# Mutating a nanobody against a VapC45 PIN-like protein

The target was a VapC45 PIN-like domain-containing protein from Actinomycetota.

Target sequence: MIFVDASVPRSVAAEIKKARSKTVWIGDVFPLDTKDTVWLAEAGRQGWLVITRDKKIRKRPGERRVITESGAGCFVLVYREDLKKSEIAEMILSFLEEMESLFERTPRPFIYTVTKNGDFKQYRL

Starting nanobody: QVQLVESGGGLVQAGGSLRLSCAASGSDDPILRSGWYRQAPGKQRELVAAIYFIGGIRYADSVKGRFTLSRDNAKNTVYLQMNSLKPEDTAVYYCNVYTFEDYWGQGTQVTVSS

Modelled complex:
């Protein structure tokens, strides 16, 4: 299952869902005020492929610990431009097969960063 | 194909109570969210209460403290206990189940007379 957090627009998650039917946006399966530590713990427990723009989950001690302890696998989109929703969707869809391949091959927990150019780098936990 | 069976609607006097139930069947996917929406004549359908698979519950502000949503996972059934009913609660109540797609019940009328 692909899980898209609140940092990515719901309409972008809807575009991903057209290509992968088992895709959810956080607001469809969690109350919107749910703490990052709560949904990250569930994502690790369930083995969800997480897509987020929240670069800070790599650095905040509570979120890092939950990722490590729950075994979450996260892809952090890294870009500096204000991308349109359609451009964010195109970026994700362009690299979705690589995300899925890495998710299957990489022992959890992990954090990968993904750039617009398709550069994947594993963040050291 | 998900099928939803609703029951428990009807006519009640203000201050009264009703209990709605919704039984889901036929899903190959896990139920990720379920609950109740309502639609009064001339108004848009609005959330009343939702329960998420992790057990989190959200209520509309207008029903907090009066309505209680509960779930029986063994029966794939959600219940809406509606207490202290007001005429403004009059609406068609729809069961909703989310399994990567939204499924809707046929609706059950709740009418609260003064």
């Amino acid at each position: 299952m692909i899980f898209v957090d609140a940092s990515v627009p719901r309409s972008v998650a809807a575009e991903i869902k057209k290509a992968r039917s088992k895709t959810v946006w956080i607001g469809d399966v969690f109350p919107l005020d749910t703490k990052d530590t709560v949904w990250l713990a569930e994502a690790g427990r369930q083995g969800w492929l997480v897509i987020t723009r929240d670069k800070k989950i790599r650095k905040r001690p509570g979120e890092r610990r939950v990722i490590t302890e729950s075994g979450a696998g996260c892809f952090v989109l890294v870009y500096r431009e204000d991308l349109k929703k359609s451009e964010i969707a195109e970026m994700i869809l362009s690299f979705l097969e690589e995300m899925e391949s890495l998710f299957e091959r990489t022992p959890r927990p992990f954090i990968y960063t993904v750039t617009k150019n398709g550069d994947f780098k594993q963040y050291r936990l | 194909q998900v099928q939803l069976v609703e029951s428990g609607g009807g006519l009640v006097q203000a201050g009264g109570s009703l209990r709605l139930s919704c039984a889901a069947s036929g899903s190959d996917d896990p139920i990720l969210r379920s609950g109740w929406y309502r639609q009064a004549p001339g108004k848009q359908r609005e959330l009343v209460a939702a329960i998420y698979f992790i057990g989190g519950i959200r209520y509309a502000d207008s029903v907090k403290g009066r309505f209680t949503l509960s779930r029986d996972n063994a029966k794939n059934t959600v219940y809406l206990q509606m207490n202290s009913l007001k005429p403004e609660d009059t609406a068609v109540y729809y069961c909703n189940v989310y399994t990567f797609e939204d499924y809707w019940g046929q609706g059950t009328q709740v009418t609260v007379s003064s």

The site combined a hydrophobic patch (target V29, F30, P31 and W48) with nearby charges, including target K17, K22, D28 and E42. All structures and effects on binding were computed rather than measured. Each variant was built on the template, the best design so far. Numbering is sequential along each chain, and residues belong to the binder unless marked as the target's.

## I54->L

I54, in CDR2, lay against target F30 and E42. Introducing leucine increased the predicted affinity, and this variant became the template. L54 kept both partners, while F53 traded its contact with target F30 for a backbone hydrogen bond to target V29. Moving the side-chain branch away from the backbone may have let the loop settle.

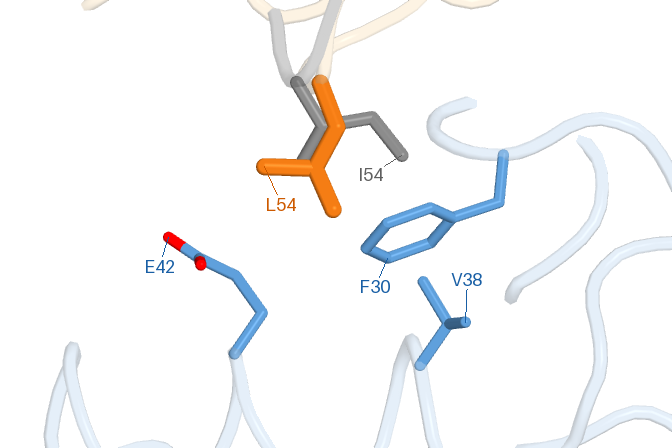
I54->L beside target F30, V38 and E42, with the old side chain gray, the new one orange and target residues blue. In every panel, a dashed line is a polar contact in that particular model; a bond that most other predictions lack is treated as absent in the text.

## Y52->W + G56->I + Y98->F + E101->D

Y52 covered target V29, F30 and P31, and G56 had no steady partner. Y98 hydrogen-bonded to target K17, which E101 only grazed. Relative to the template, these mutations made the modelled interaction weaker. W52 added hydrogen bonds to the target backbone, I56 reached target P31, and D101 paired with target K17. However, F53 lost its backbone hydrogen bond, perhaps because the bulky tryptophan shifted CDR2.

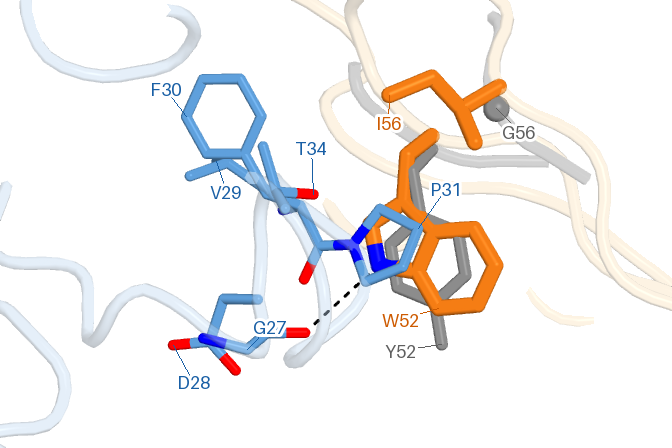
Y52->W + G56->I near target G27, V29, F30 and P31.

## F53->L + Y98->F

F53 touched target V29, E42 and W48, while Y98 met target K17, D28 and V29. The pair kept the predicted affinity about level and was not adopted. L53 retained the backbone hydrogen bond and the hydrophobic partners. F98 lost the bond to target K17 but reached target V24, possibly an even trade.

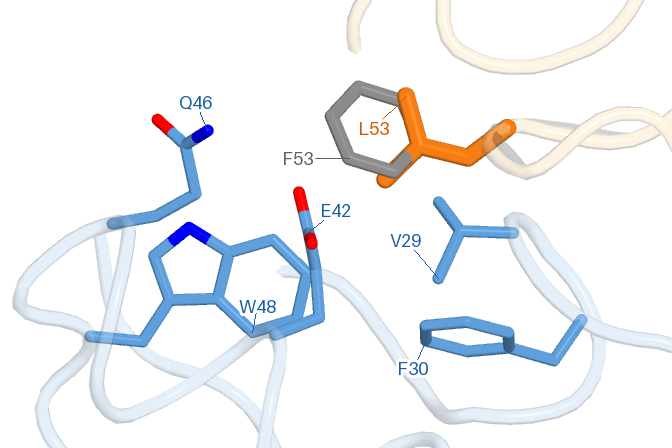
F53->L near target V29, E42 and W48.

## F53->V + F100->E

F53 sat on the hydrophobic patch, and F100, in CDR3, rested against target M1, K22 and V24. These mutations sharply decreased the computed affinity. V53 touched only target F30, and E100 kept its backbone bond to target K17 but packed only against target M1. Lost hydrophobic coverage in both loops was the likely cost.

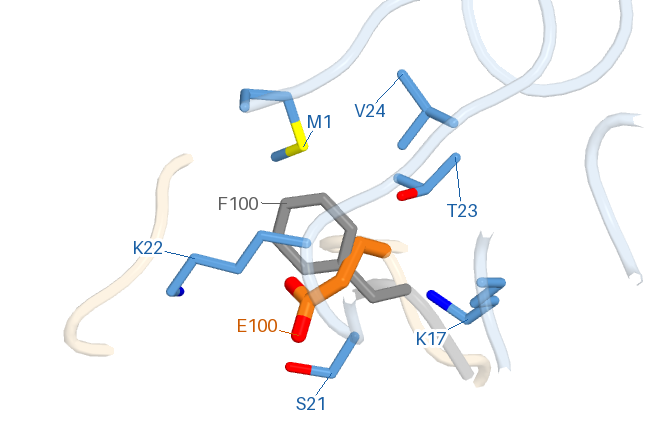
F100->E near target M1, K17, K22 and V24.

## Y98->D + F100->W

Y98 lay over target D28 and V29, and F100 over target M1, K22 and V24. The predicted interaction became much weaker than the template's. The variant could not be placed reliably, so repulsion between D98 and target D28 was only a possible explanation.

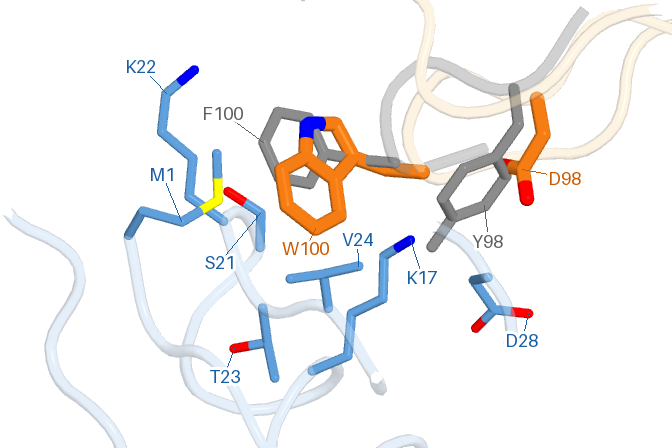
Y98->D + F100->W with target M1, K17, V24 and D28.

## F53->W + L54->I + R58->H + Y98->F

F53, L54 and Y98 all touched the hydrophobic patch, while R58 met target P31 and formed a salt bridge with target D33. The combination greatly lowered the expected affinity. W53 left target V29 and W48, contacting target E42 and Q46, and H58 had no steady partner. Those losses probably compounded the reversal of I54->L.

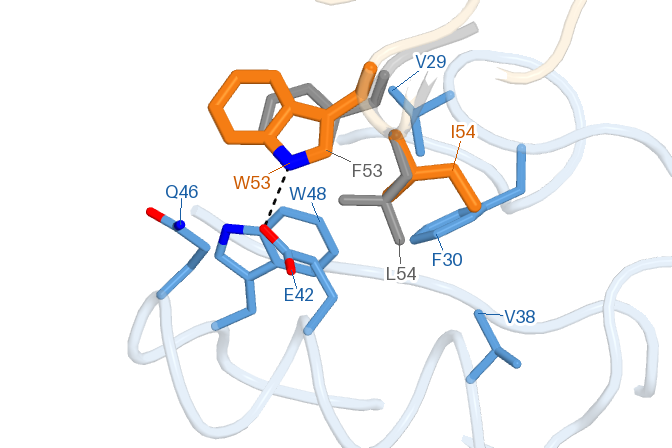
F53->W + L54->I near target F30, E42, Q46 and W48.

## Y52->N + Y98->S

Both tyrosines contacted target V29, with Y52 extending to target F30 and P31. Introducing small polar residues decreased the predicted affinity substantially. No dependable pose emerged, but neither replacement was likely to bury as much surface as an aromatic ring.

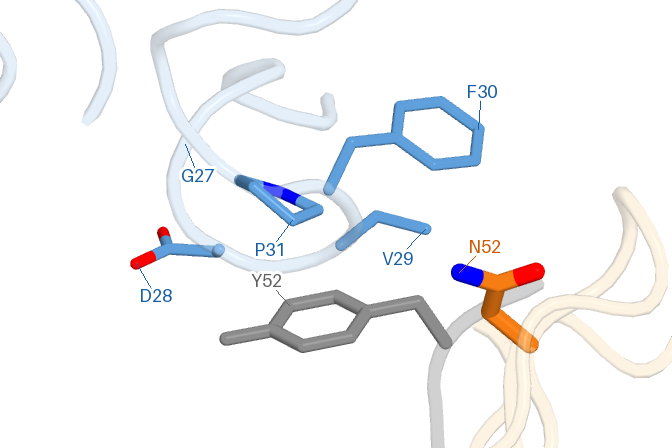
Y52->N with target V29, F30 and P31.

## R33->Y + F53->N

R33, in CDR1, held target D28 through a salt bridge and a hydrogen bond to its backbone, while F53 covered target V29 and W48. Relative to the template, the modelled interaction was far weaker. The binder's placement was uncertain. Removing a polar anchor and a hydrophobic contact together plausibly explained the loss.

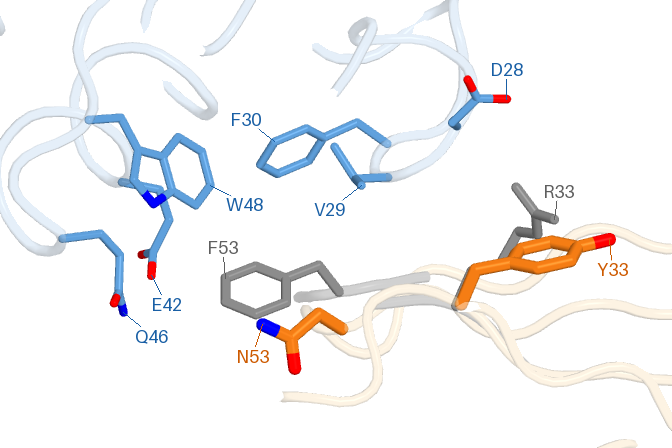
R33->Y + F53->N laid onto the template's pose, near target D28, V29 and W48.

## G55->D

G55, in CDR2, made no lasting contact with the target. Aspartate kept the predicted affinity about the same, and the template stayed. D55 found no partner either, which probably explained why its charge was tolerated.

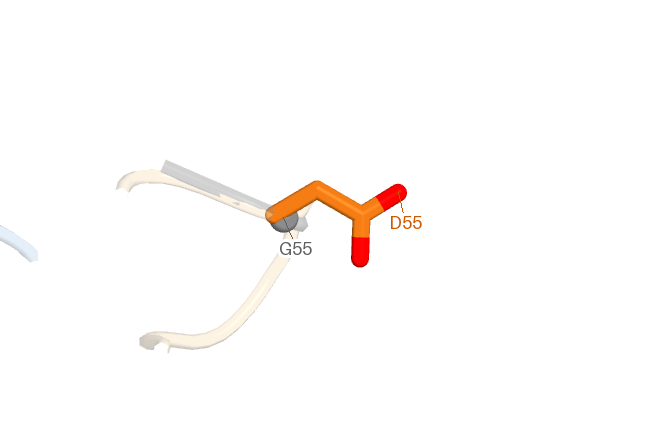
G55->D, with no target residue close enough to draw.

## L32->F + R33->V + F53->Y + F100->L

L32 and F53 touched target V29, R33 held target D28, and F100 covered target M1, K22 and V24. These mutations decreased the computed affinity. F32 spread onto target M1, V24 and W48, and Y53 hydrogen-bonded to target E42 and Q46. Those gains apparently failed to offset the lost bonds to target D28 and V29 and the shorter reach of L100.

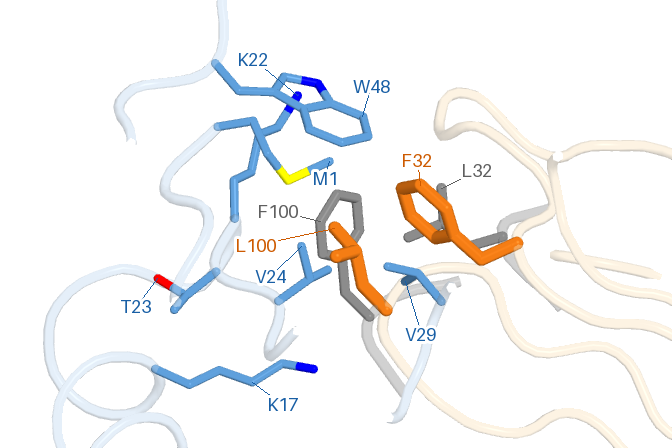
L32->F + F100->L near target M1, K22, V24, V29 and W48.

## Y52->F + F53->L + L54->F + F100->P

Y52, F53 and L54 spanned the hydrophobic patch, and F100 lay against target M1, K22 and V24. The changes made the predicted interaction much weaker than the template's. F54 extended to target W48, L53 lost steady contact, P100 left target K22, and R58 disengaged. Since leucine had been tolerated at position 53, crowding by F54 or backbone restriction by proline seemed likelier causes.

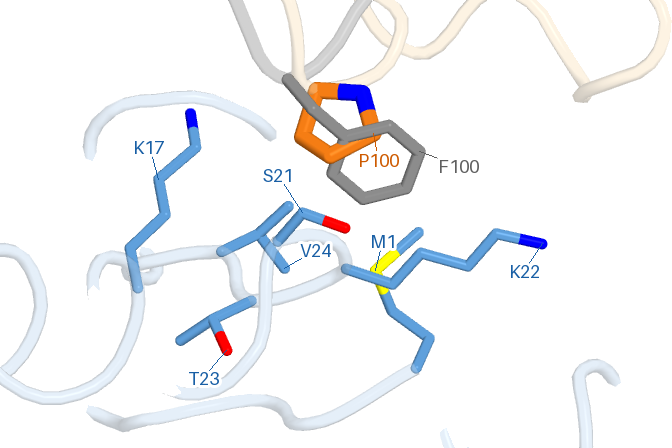
F100->P near target M1, K17, K22 and V24.

## Y52->L + R58->Y

Y52 and R58 both rested on target P31, and R58 also paired with target D33. Replacing them lowered the expected affinity markedly. No reliable arrangement was found. Losing the ring at 52, the charge at 58, or both could have been responsible.

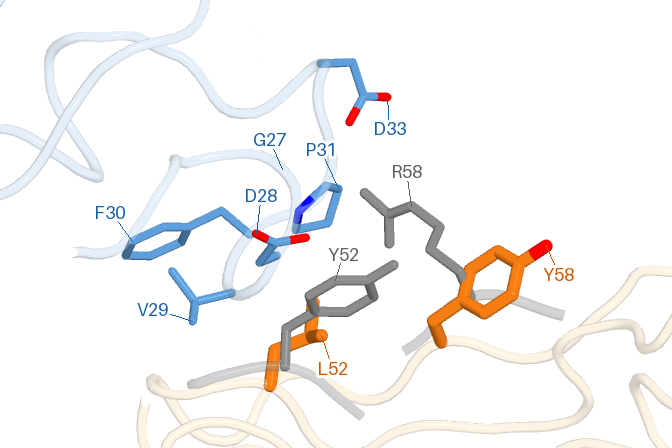
Y52->L + R58->Y with target V29, F30, P31 and D33.

## L32->V + L54->R

L32 contacted target V29, and L54 target F30 and E42. The pair greatly decreased the predicted affinity, leaving no trustworthy pose. Although arginine could in principle pair with target E42, it may have been a poor neighbor for target F30, and valine may have been too short.

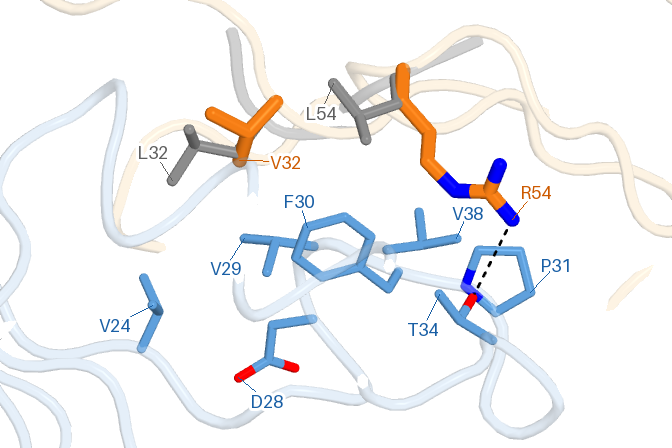
L32->V + L54->R with target V24, V29, F30 and V38.

## L32->K + G55->D + G56->I + Y98->F

L32 touched target V29, neither glycine had a steady partner, and Y98 hydrogen-bonded to target K17. Relative to the template, these mutations made the modelled interaction stronger, and all were carried forward. K32 still lay on target V29, I56 reached target P31, and F98 added target V24. The extra hydrophobic packing may have outweighed the salt bridges lost by D29 and R33, though no single mutation could be credited.

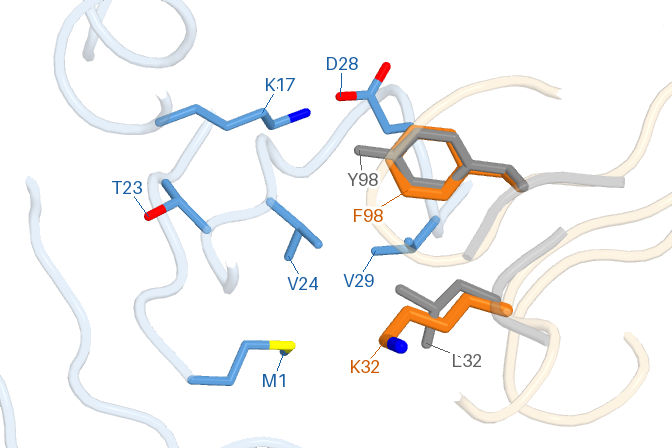
L32->K + Y98->F near target K17, V24, D28 and V29.

## F53->L + T99->I

F53 now covered target V29, F30 and W48, while T99 only brushed target V24. Introducing the pair raised the predicted affinity, giving a new template. Both positions kept their partners, so local contacts did not explain the gain. A small overall shift may have helped: D29 regained its salt bridge, K32 reached target M1, and L54 met target E42.

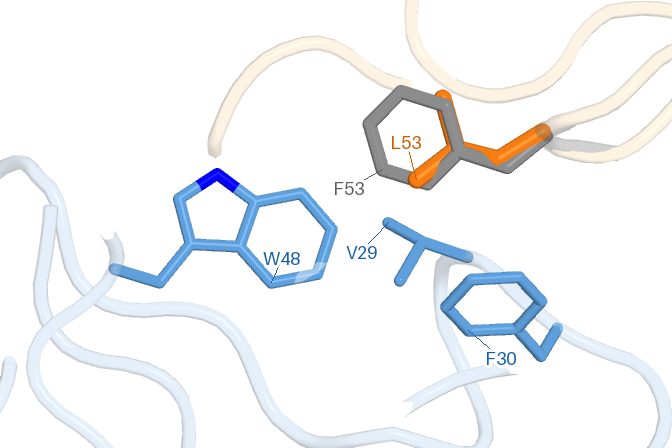
F53->L beside target V29, F30 and W48.

## D29->A

D29, in CDR1, formed a salt bridge with target K22. Alanine left the computed affinity essentially unchanged and was not adopted. A29 had no steady contact, suggesting that the bridge contributed little.

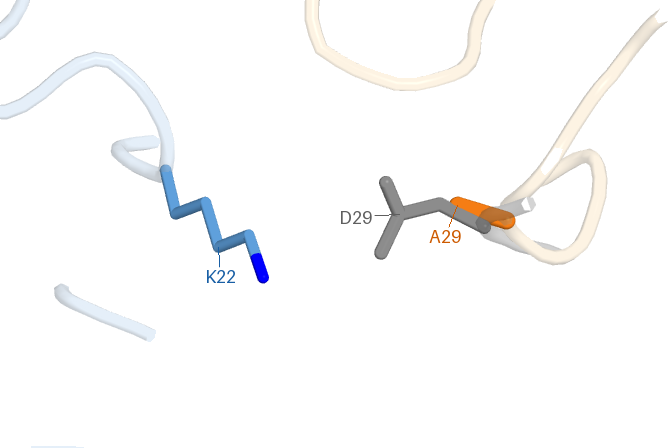
D29->A beside target K22.

## The final design and what the target favors

The best design carried L32->K + F53->L + L54 (from I54->L) + G55->D + G56->I + Y98->F + T99->I. It was predicted to bind far better than the start, with a confidently modelled interface.

Final sequence: QVQLVESGGGLVQAGGSLRLSCAASGSDDPIKRSGWYRQAPGKQRELVAAIYLLDIIRYADSVKGRFTLSRDNAKNTVYLQMNSLKPEDTAVYYCNVFIFEDYWGQGTQVTVSS

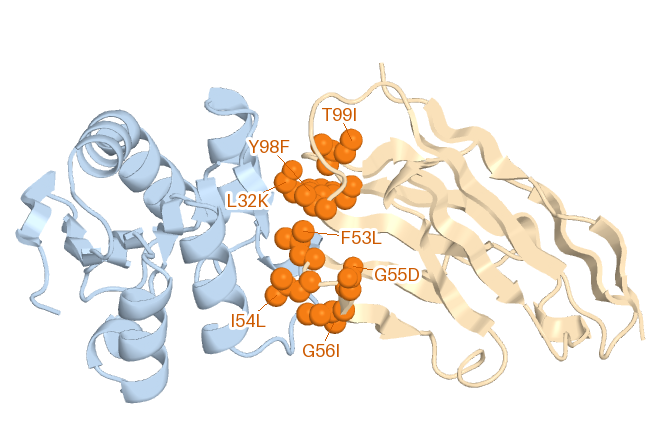
The final complex, with the target pale blue, the binder pale orange and side chains that differ from the start as orange spheres.

The predictions favored a hydrophobic CDR2 over target V29, F30, P31 and W48: tyrosine at 52, leucine or phenylalanine at 53, leucine at 54 and, in combination, isoleucine at 56. Every improved variant had the backbone hydrogen bond between position 53 and target V29. In CDR3, they favored an aromatic ring at 98 and phenylalanine at 100, covering the surface around target V24. They also favored keeping R33 and R58, facing target D28 and D33, although neither was mutated alone.

Positions 29 and 55 tolerated the substitutions tried, and position 32 accepted lysine. The predictions argued against combinations that put small polar or charged residues at 52, 53, 54, 98 or 100, or larger rings at 52 through 54, even when those rings added hydrogen bonds.